# Recognizing the DsbD N-Terminal Domain: A Minibinder Case Study

The target is the N-terminal domain of the thiol:disulfide interchange protein DsbD from Deinococcus, possibly one domain of a longer protein. The binder is an 83-residue minibinder built from helices and strands. Every structure and every outcome below was computed by a prediction model, not measured, and real binding may differ.

Target sequence: MMSPALFSVLALLGTPTPAPVTLGAQAGQTATLRMDLALRDTLLSREAPNLLTLQTPWGQVQTRPSGTAHRDPAYAGYFGQVRPMTLKVKVPAQVRAGRYAAQLTADLFVCDTADKLCTRRTLKLPVQLQVGKVARPGTLTLKDEHLRPARLRRGLTGN

Starting design: DEEIMKAIINGEDEELVKKVDSMVDEVKEKDANLMIYEVEYKGKKYSLRIYKISSIDEDEEVKKEFLEIMYGNYVLIIKEIKQ

The predicted pose of the binder on its target:
């Protein structure tokens, strides 16, 4: 447990962190990030101001989750299915080939039906833009473990 | 904080749960976006905000809260009132 890097590798096997994302484009072309929410045990609010922002050195683009309402009327304010999303940003023509840092920010209001807990989850995820390569969309899937609210500790007594 | 949340979620205090249920019913009856209540639990006072998810941007505490109790299409935020 001495090196943060070595300990982080062991801890990350059980830690819910999405894989880093890379996307490619030529200068003057559009860089594309596809996003999916694969939620089985959590629900995303349809009515909260959910927002996905891709920030690049040359600007940002935003999108909001959309999809179908949950089929159970008791949860009609939540999605039953969220449609895949696409974030596109144009790379200026004068940008030199190279690697550029971008950031995806996901502001999502999610609830865990088993624990009856909700949270406004903010994830900030690094995205690498590779300019000067063959265009290649990035793909990011967020799952329950990335969004699930913190659980109340079981077995706590006597507070 | 966690204890009162567990009491509500798990039904560990029937009187507290009945109070919360009637508060939620009042919010529904008035079709309110947000209502703020006080409750006492084990000698401490708590503020209880009950809001529609669609109204999350109407209160700074609601906007900052990271752990909330799910009550159907409503959400409950509980904070201890200090002195």
């Amino acid at each position: 447990m001495m090196s943060p890097a070595l300990f982080s590798v062991l801890a990350l096997l059980g830690t819910p962190t999405p894989a880093p994302v890379t996307l490619g484009a030529q200068a003057g072309q559009t860089a594309t990030l596809r996003m999916d929410l694969a939620l089985r045990d959590t629900l995303l609010s349809r009515e909260a101001p959910n927002l996905l922002t891709l920030q690049t050195p040359w600007g940002q683009v935003q999108t909001r989750p959309s999809g179908t309402a949950h089929r159970d009327p008791a949860y009609a304010g939540y999605f039953g299915q969220v449609r895949p999303m696409t974030l596109k940003v144009k790379v200026p023509a004068q940008v030199r080939a190279g690697r550029y840092a971008a950031q995806l920010t996901a502001d999502l209001f999610v609830c865990d039906t088993a624990d009856k807990l909700c949270t406004r989850r903010t994830l900030k995820l690094p995205v690498q833009l590779q300019v000067g390569k063959v265009a290649r969309p990035g793909t990011l899937t967020l799952k329950d473990e990335h969004l699930r609210p913190a659980r109340l500790r079981r077995g706590l007594t006597g507070n | 904080d966690e204890e009162i949340m567990k009491a509500i979620i798990n039904g560990e205090d029937e009187e507290l749960v009945k109070k919360v249920d009637s508060m939620v019913d009042e919010v529904k009856e008035k079709d309110a976006n947000l209502m703020i209540y006080e409750v006492e639990y084990k000698g401490k006072k708590y503020s209880l905000r009950i809001y529609k998810i669609s109204s999350i941007d109407e209160d700074e505490e609601v906007k900052k809260e990271f752990l909330e109790i799910m009550y159907g299409n409503y959400v409950l935020i509980i904070k201890e009132i200090k002195q």

The starting design had no settled position on the target: the model could not place it with confidence, so none of its contacts could be read. Each variant below was built on the incumbent, the best design so far, and compared with it.

## 1. M5I, E68D and M70A

This variant combined three substitutions in the binder: M5I in helix 1, and E68D and M70A in strand 3. Computed binding went down, and the incumbent stayed as it was. Neither design was placed confidently, so no contact explains the drop. Alanine offers much less greasy surface than methionine, which may have mattered, but the three changes cannot be separated.

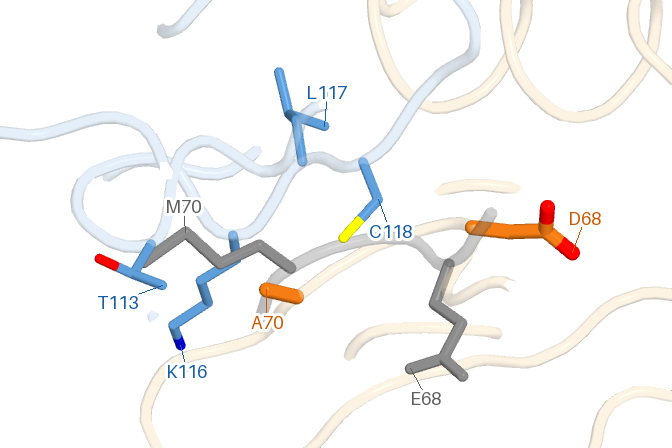
Close-up of M70A and E68D, with the old binder laid onto the new pose: old side chains gray, new ones orange, and the target's Thr113, Lys116, Leu117 and Cys118 blue. In every panel, a dashed line is a polar contact in that particular model; a bond that most other predictions lack is treated as absent in the text.

## 2. K63Y and M70Y

Two tyrosines were introduced, K63Y in helix 4 and M70Y in strand 3. The variant was predicted to bind more weakly than the incumbent, which was kept. Again neither pose was reliable. Tyrosine is bulkier and more rigid than methionine, so a poor fit at position 70 is possible, but the loss of Lys63 could equally be responsible.

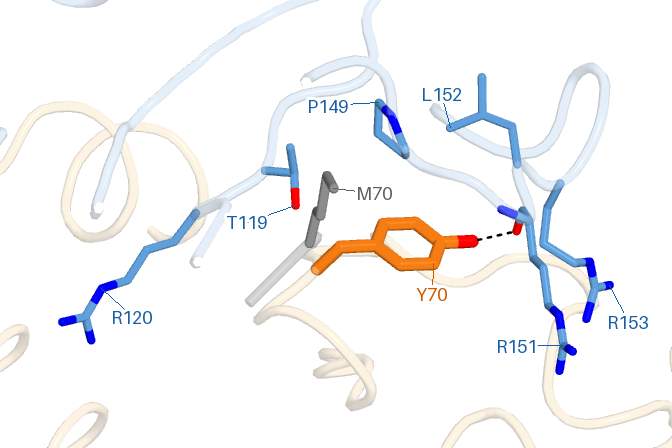
Close-up of M70Y, with the old binder laid onto the new pose, beside the target's Thr119, Arg120, Pro149, Arg151, Leu152 and Arg153.

## 3. K6L

A single substitution, K6L, replaced a charged residue of helix 1 with a greasy one. Computed binding went up, and the variant became the incumbent. The binder now had a confident position, with its Leu6 packed against the target's Leu152 and Arg154. A likely reason is that leucine suits Leu152, whereas lysine would have brought a second positive charge close to Arg154.

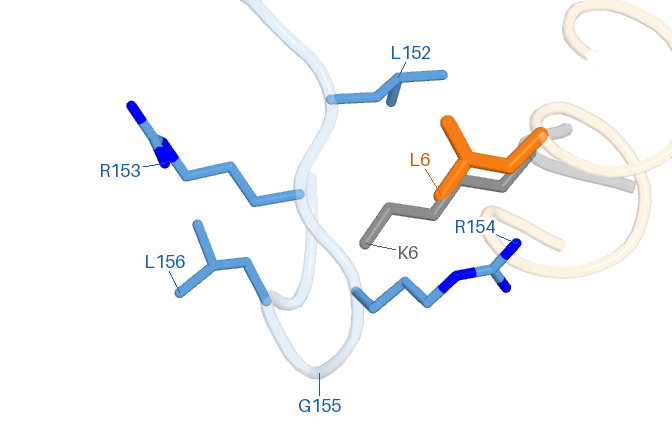
Close-up of K6L beside the target's Leu152, Arg153, Arg154, Gly155 and Leu156.

## 4. E68F

E68F put an aromatic ring in strand 3 of the binder. The variant was predicted to bind far more weakly, so Glu68 stayed. In the incumbent, Glu68 packed on the target's Cys118 and shared a backbone-to-backbone hydrogen bond with it. With Phe68 the confident placement disappeared. The ring is larger and uncharged, and this version of the interface may not have had room for it.

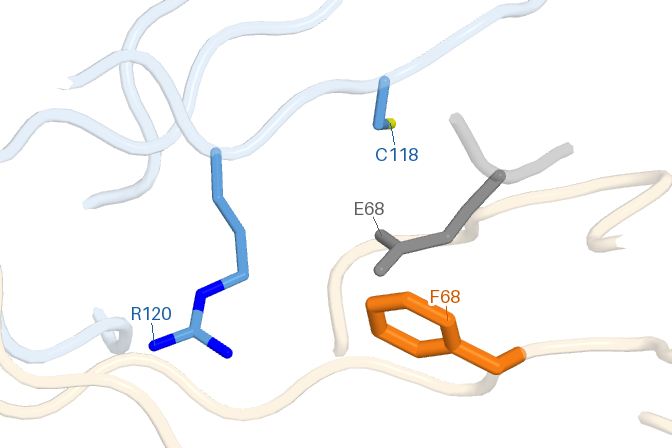
Close-up of E68F, with the variant laid onto the earlier design's pose, beside the target's Cys118 and Arg120.

## 5. S54K and L67V

This variant paired S54K in helix 3 with L67V in strand 3. Computed binding fell sharply, and neither substitution was carried forward. The incumbent's Ser54 had rested on the target's Glu47, and its Leu67 on the target's Leu117 and Leu152; no dependable contact survived at either position. Valine is shorter than leucine and may reach those two leucines less well, though the pairing leaves the share of each change open.

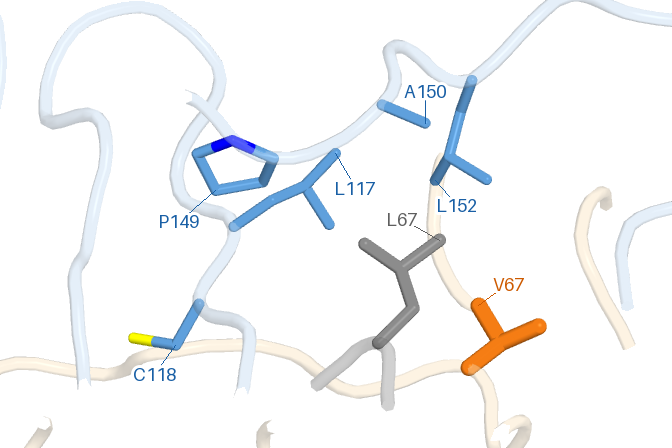
Close-up of L67V, with the variant laid onto the earlier design's pose, beside the target's Leu117, Cys118, Pro149, Ala150 and Leu152.

## 6. L6V

L6V trimmed the helix 1 leucine to a smaller greasy residue. Computed binding held level, and the incumbent kept Leu6. Val6 packed on the same two target residues as before, Leu152 and Arg154. The likeliest reading is that this spot asks for a greasy side chain without being strict about its exact size.

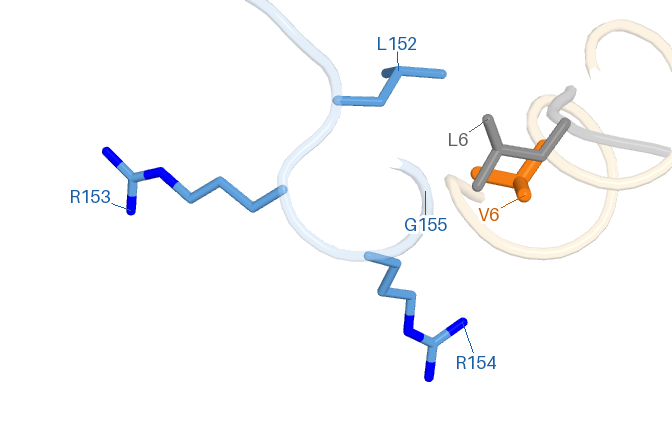
Close-up of L6V beside the target's Leu152, Arg153, Arg154 and Gly155.

## 7. N73Y

N73Y changed a loop residue that follows strand 3. The variant was predicted to bind much more weakly, and Asn73 was retained. The side chain of Asn73 had made a hydrogen bond to the backbone of the target's Gly77. With tyrosine that bond was gone, along with the confident pose. Tyrosine is polar too, but far larger, so size is the probable obstacle.

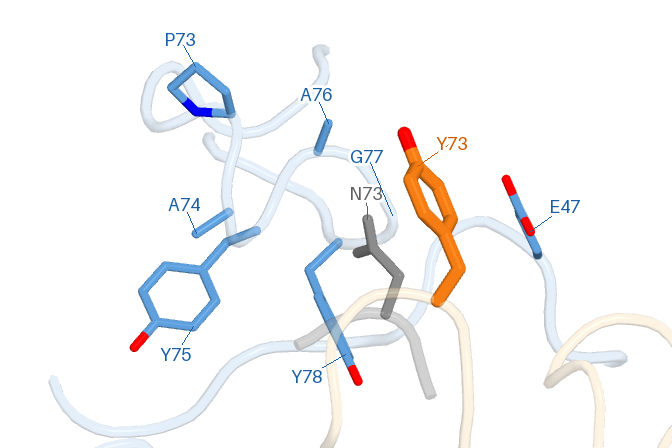
Close-up of N73Y beside the target's Glu47, Pro73, Ala74, Tyr75, Ala76, Gly77 and Tyr78.

## 8. I9Y, I53V and E68K

Three binder positions changed together: I9Y in helix 1, I53V in helix 3 and E68K in strand 3. Computed binding went down, and the incumbent was unchanged. It had Ile9 against the target's Leu117, Ile53 against Ser45 and Ala48, and Glu68 against Cys118; the model could no longer place any of these with confidence. Lysine at 68 would add positive charge near a target surface that already carries Lys116 and Arg120, a possible cost among three that cannot be told apart.

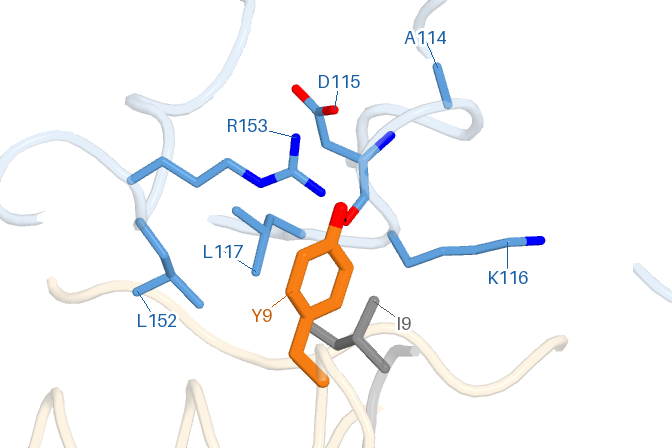
Close-up of I9Y beside the target's Ala114, Asp115, Lys116, Leu117, Leu152 and Arg153.

## 9. E2A

E2A removed a charged side chain near the start of helix 1. The variant was predicted to bind more tightly and became the incumbent. Glu2 had packed on the target's Leu152, while Ala2 only grazed Leu152 and Arg153. Next to it, however, the binder's Glu3 now packed on the target's Arg154 and formed a salt bridge with it. That gain of paired opposite charges may account for the improvement.

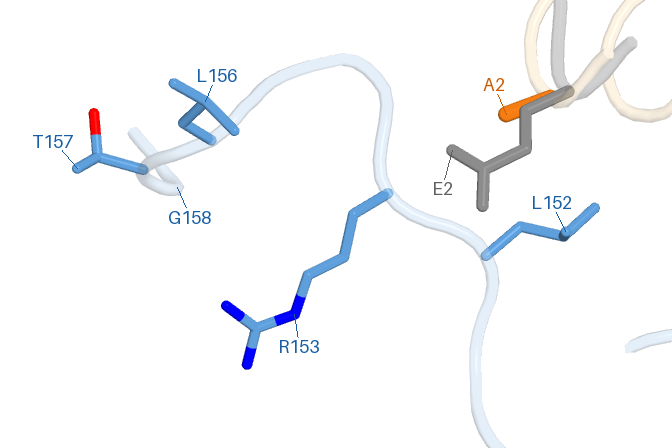
Close-up of E2A beside the target's Leu152, Arg153, Leu156, Thr157 and Gly158.

## 10. A2E, I53M and E68F

This variant restored glutamate in helix 1 with A2E, and added I53M in helix 3 and E68F in strand 3. Computed binding rose, and all three substitutions were carried forward. Glu2 packed on the target's Leu152 again. Met53 kept Tyr78 but gave up Ser45 and Phe109, while Phe68 packed on Phe109 and Cys118 and kept the backbone-to-backbone hydrogen bond with Cys118. The binder's Met70 gained Leu117, whereas Glu3 lost its packing on Arg154 and Leu67 its packing on Leu152. An aromatic ring against Phe109 is a plausible benefit, yet E68F had failed alone in an earlier background, so the credit belongs to the set.

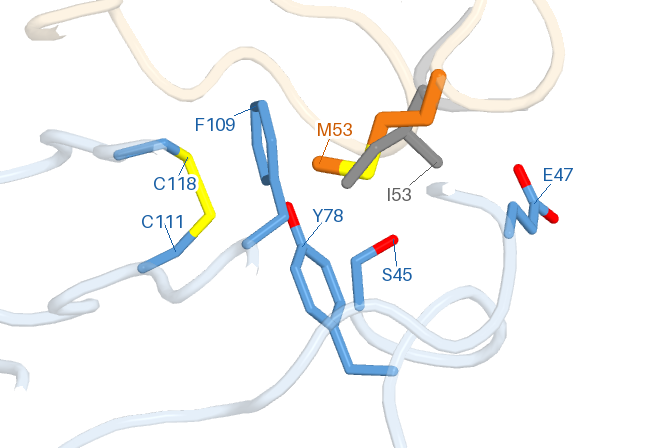
Close-up of I53M beside the target's Ser45, Glu47, Tyr78, Phe109, Cys111 and Cys118.

## 11. M70E

M70E placed a negative charge in strand 3. The variant was predicted to bind more weakly, so Met70 remained. Met70 had packed on seven target residues: Tyr75, Tyr78, Cys111, Thr113, Lys116, Leu117 and Cys118. Glu70 kept the backbone-to-backbone hydrogen bond with Lys116 and added a salt bridge to it, but packed only on Lys116 and Cys118. The new charge pair apparently did not repay the lost greasy contact.

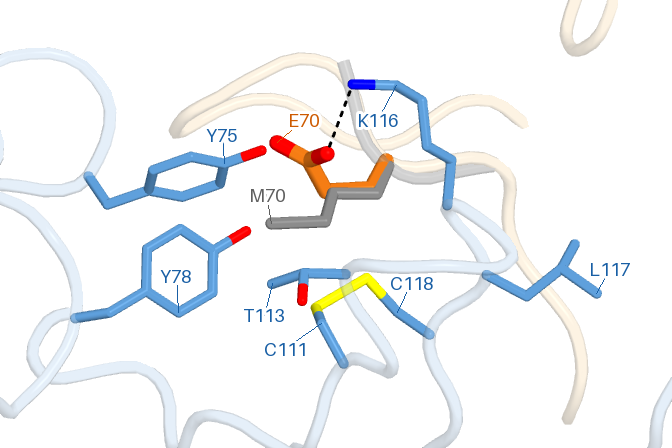
Close-up of M70E beside the target's Tyr75, Tyr78, Cys111, Thr113, Lys116, Leu117 and Cys118.

## 12. I9Y

Here I9Y, in helix 1, was tested by itself. Computed binding dropped steeply, and Ile9 was kept. In the incumbent it packed on the target's Lys116 and Leu117; with Tyr9 the model no longer found a trustworthy pose. Tyrosine is bulkier and more polar than isoleucine, which probably suits this contact poorly.

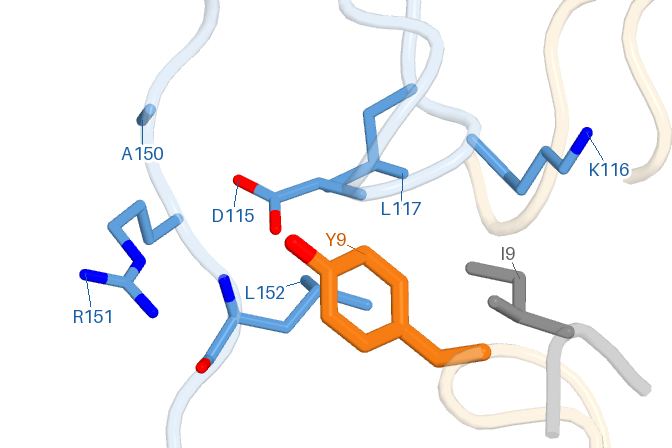
Close-up of I9Y, with the variant laid onto the earlier design's pose, beside the target's Asp115, Lys116, Leu117, Ala150, Arg151 and Leu152.

## 13. N10E

N10E changed the next residue along helix 1 from neutral to negatively charged. The variant was predicted to bind far more weakly, and Asn10 stayed in place. Asn10 had no lasting contact with the target, and the glutamate version had no confident pose, so the contacts offer no explanation for so large a loss.

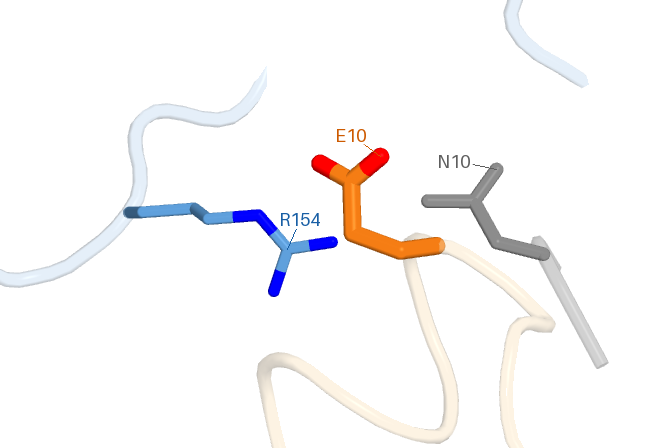
Close-up of N10E, with the variant laid onto the earlier design's pose, beside the target's Arg154.

## 14. K63P

K63P introduced proline into helix 4. Computed binding was essentially unchanged, and the incumbent kept Lys63. That lysine had merely brushed the target's Arg120, a residue of like charge, so there was probably little to lose. Elsewhere, Met53 gained packing on Glu47 and Gly77, and the side chain of the binder's Glu65 gained a hydrogen bond to the backbone of Thr122, while Met70 lost Leu117.

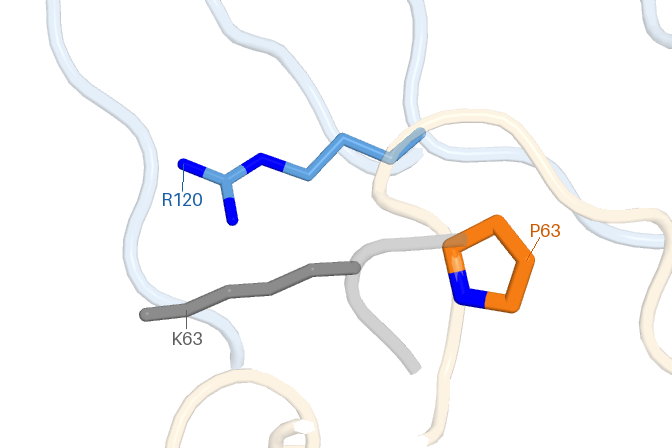
Close-up of K63P beside the target's Arg120.

## 15. S54K, V62D and L67M

This variant joined S54K in helix 3, V62D in helix 4 and L67M in strand 3. It was predicted to bind much more weakly, and none of the three was kept. Locally little looked amiss: Lys54 packed on the target's Glu47, Asp62 still brushed Arg120, and Met67 still packed on Leu117. The losses lay elsewhere, in Asp57's salt bridge with Arg120, Ile9's packing on Lys116 and Met70's on Leu117. Losing that charge pair may have contributed, but no single substitution can be blamed.

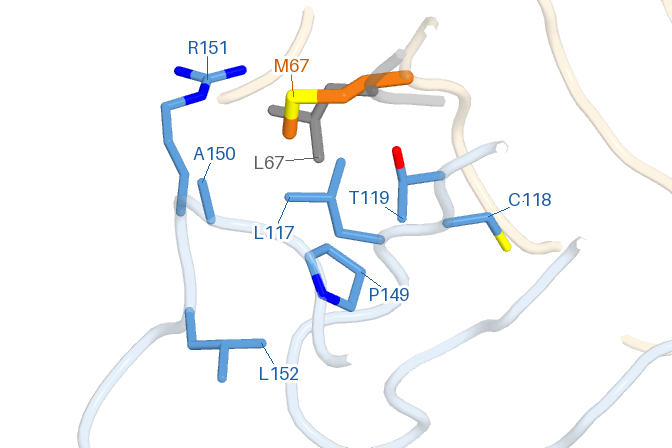
Close-up of L67M beside the target's Leu117, Cys118, Thr119, Pro149, Ala150, Arg151 and Leu152.

## 16. V62A and F66S

Two greasy residues were made smaller, V62A in helix 4 and F66S in the loop before strand 3. Computed binding went up by a large margin, and both substitutions were adopted. Ala62 made a backbone hydrogen bond to the target's Arg120, which Val62 had only brushed. Position 66 kept its backbone hydrogen bond to Thr119, so the phenylalanine side chain was evidently not needed for it. Glu2 also gained Arg153, and Met53 gained Glu47 and Gly77. These contacts are modest beside the size of the gain, and the two changes were not tested apart.

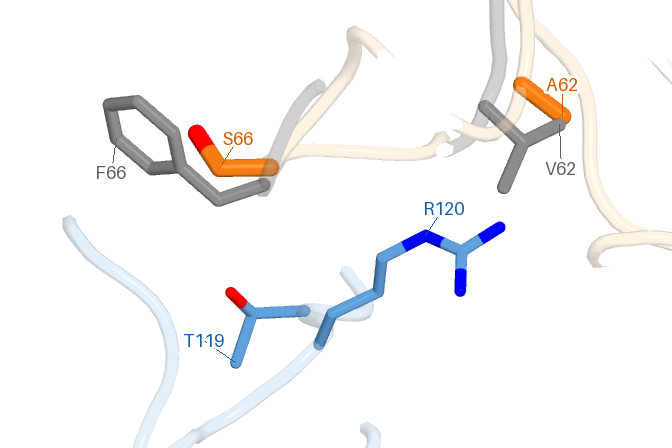
Close-up of F66S and V62A beside the target's Thr119 and Arg120.

## The final design

The last variant was the overall best, and it was predicted to bind far more tightly than the starting design. It differs from the start by K6L, I53M, V62A, F66S and E68F, and its pose is confident.

Final design: DEEIMLAIINGEDEELVKKVDSMVDEVKEKDANLMIYEVEYKGKKYSLRIYKMSSIDEDEEAKKESLFIMYGNYVLIIKEIKQ

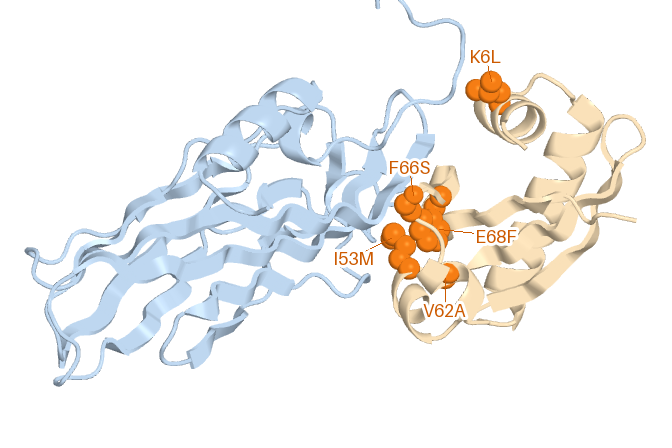
The whole final complex, with the target pale blue, the binder pale orange and the side chains that differ from the start shown as orange spheres.

## What this target wants from a binder

The predictions favor greasy side chains over the target's Phe109, Leu117, Cys118 and Leu152, with acidic ones reaching the arginines around them. In helix 1, position 6 should be greasy: leucine improved on lysine, and valine did equally well. Position 9 favors isoleucine over tyrosine. Position 10 favors asparagine over glutamate, for reasons the contacts do not show.

In strand 3, methionine at 70 is the broadest contact, and glutamate was a poor exchange despite its salt bridge. Leucine at 67 is the safer choice, though valine and methionine were tried only alongside other changes. Phenylalanine at 68 depends on its surroundings, having failed alone and later succeeded in company. Asparagine at 73 holds the backbone of the target's loop, and tyrosine should be avoided there.

Asp57 and Glu12 form salt bridges with the target's Arg120 and Arg154, and are worth keeping although neither was varied. Small residues at 62 and 66 are favored as a pair. Position 2 accepted either glutamate or alanine, depending on the background, and position 63 tolerated proline. Lysine at 54 is best avoided, with some doubt, since it appeared only in combinations that fared badly.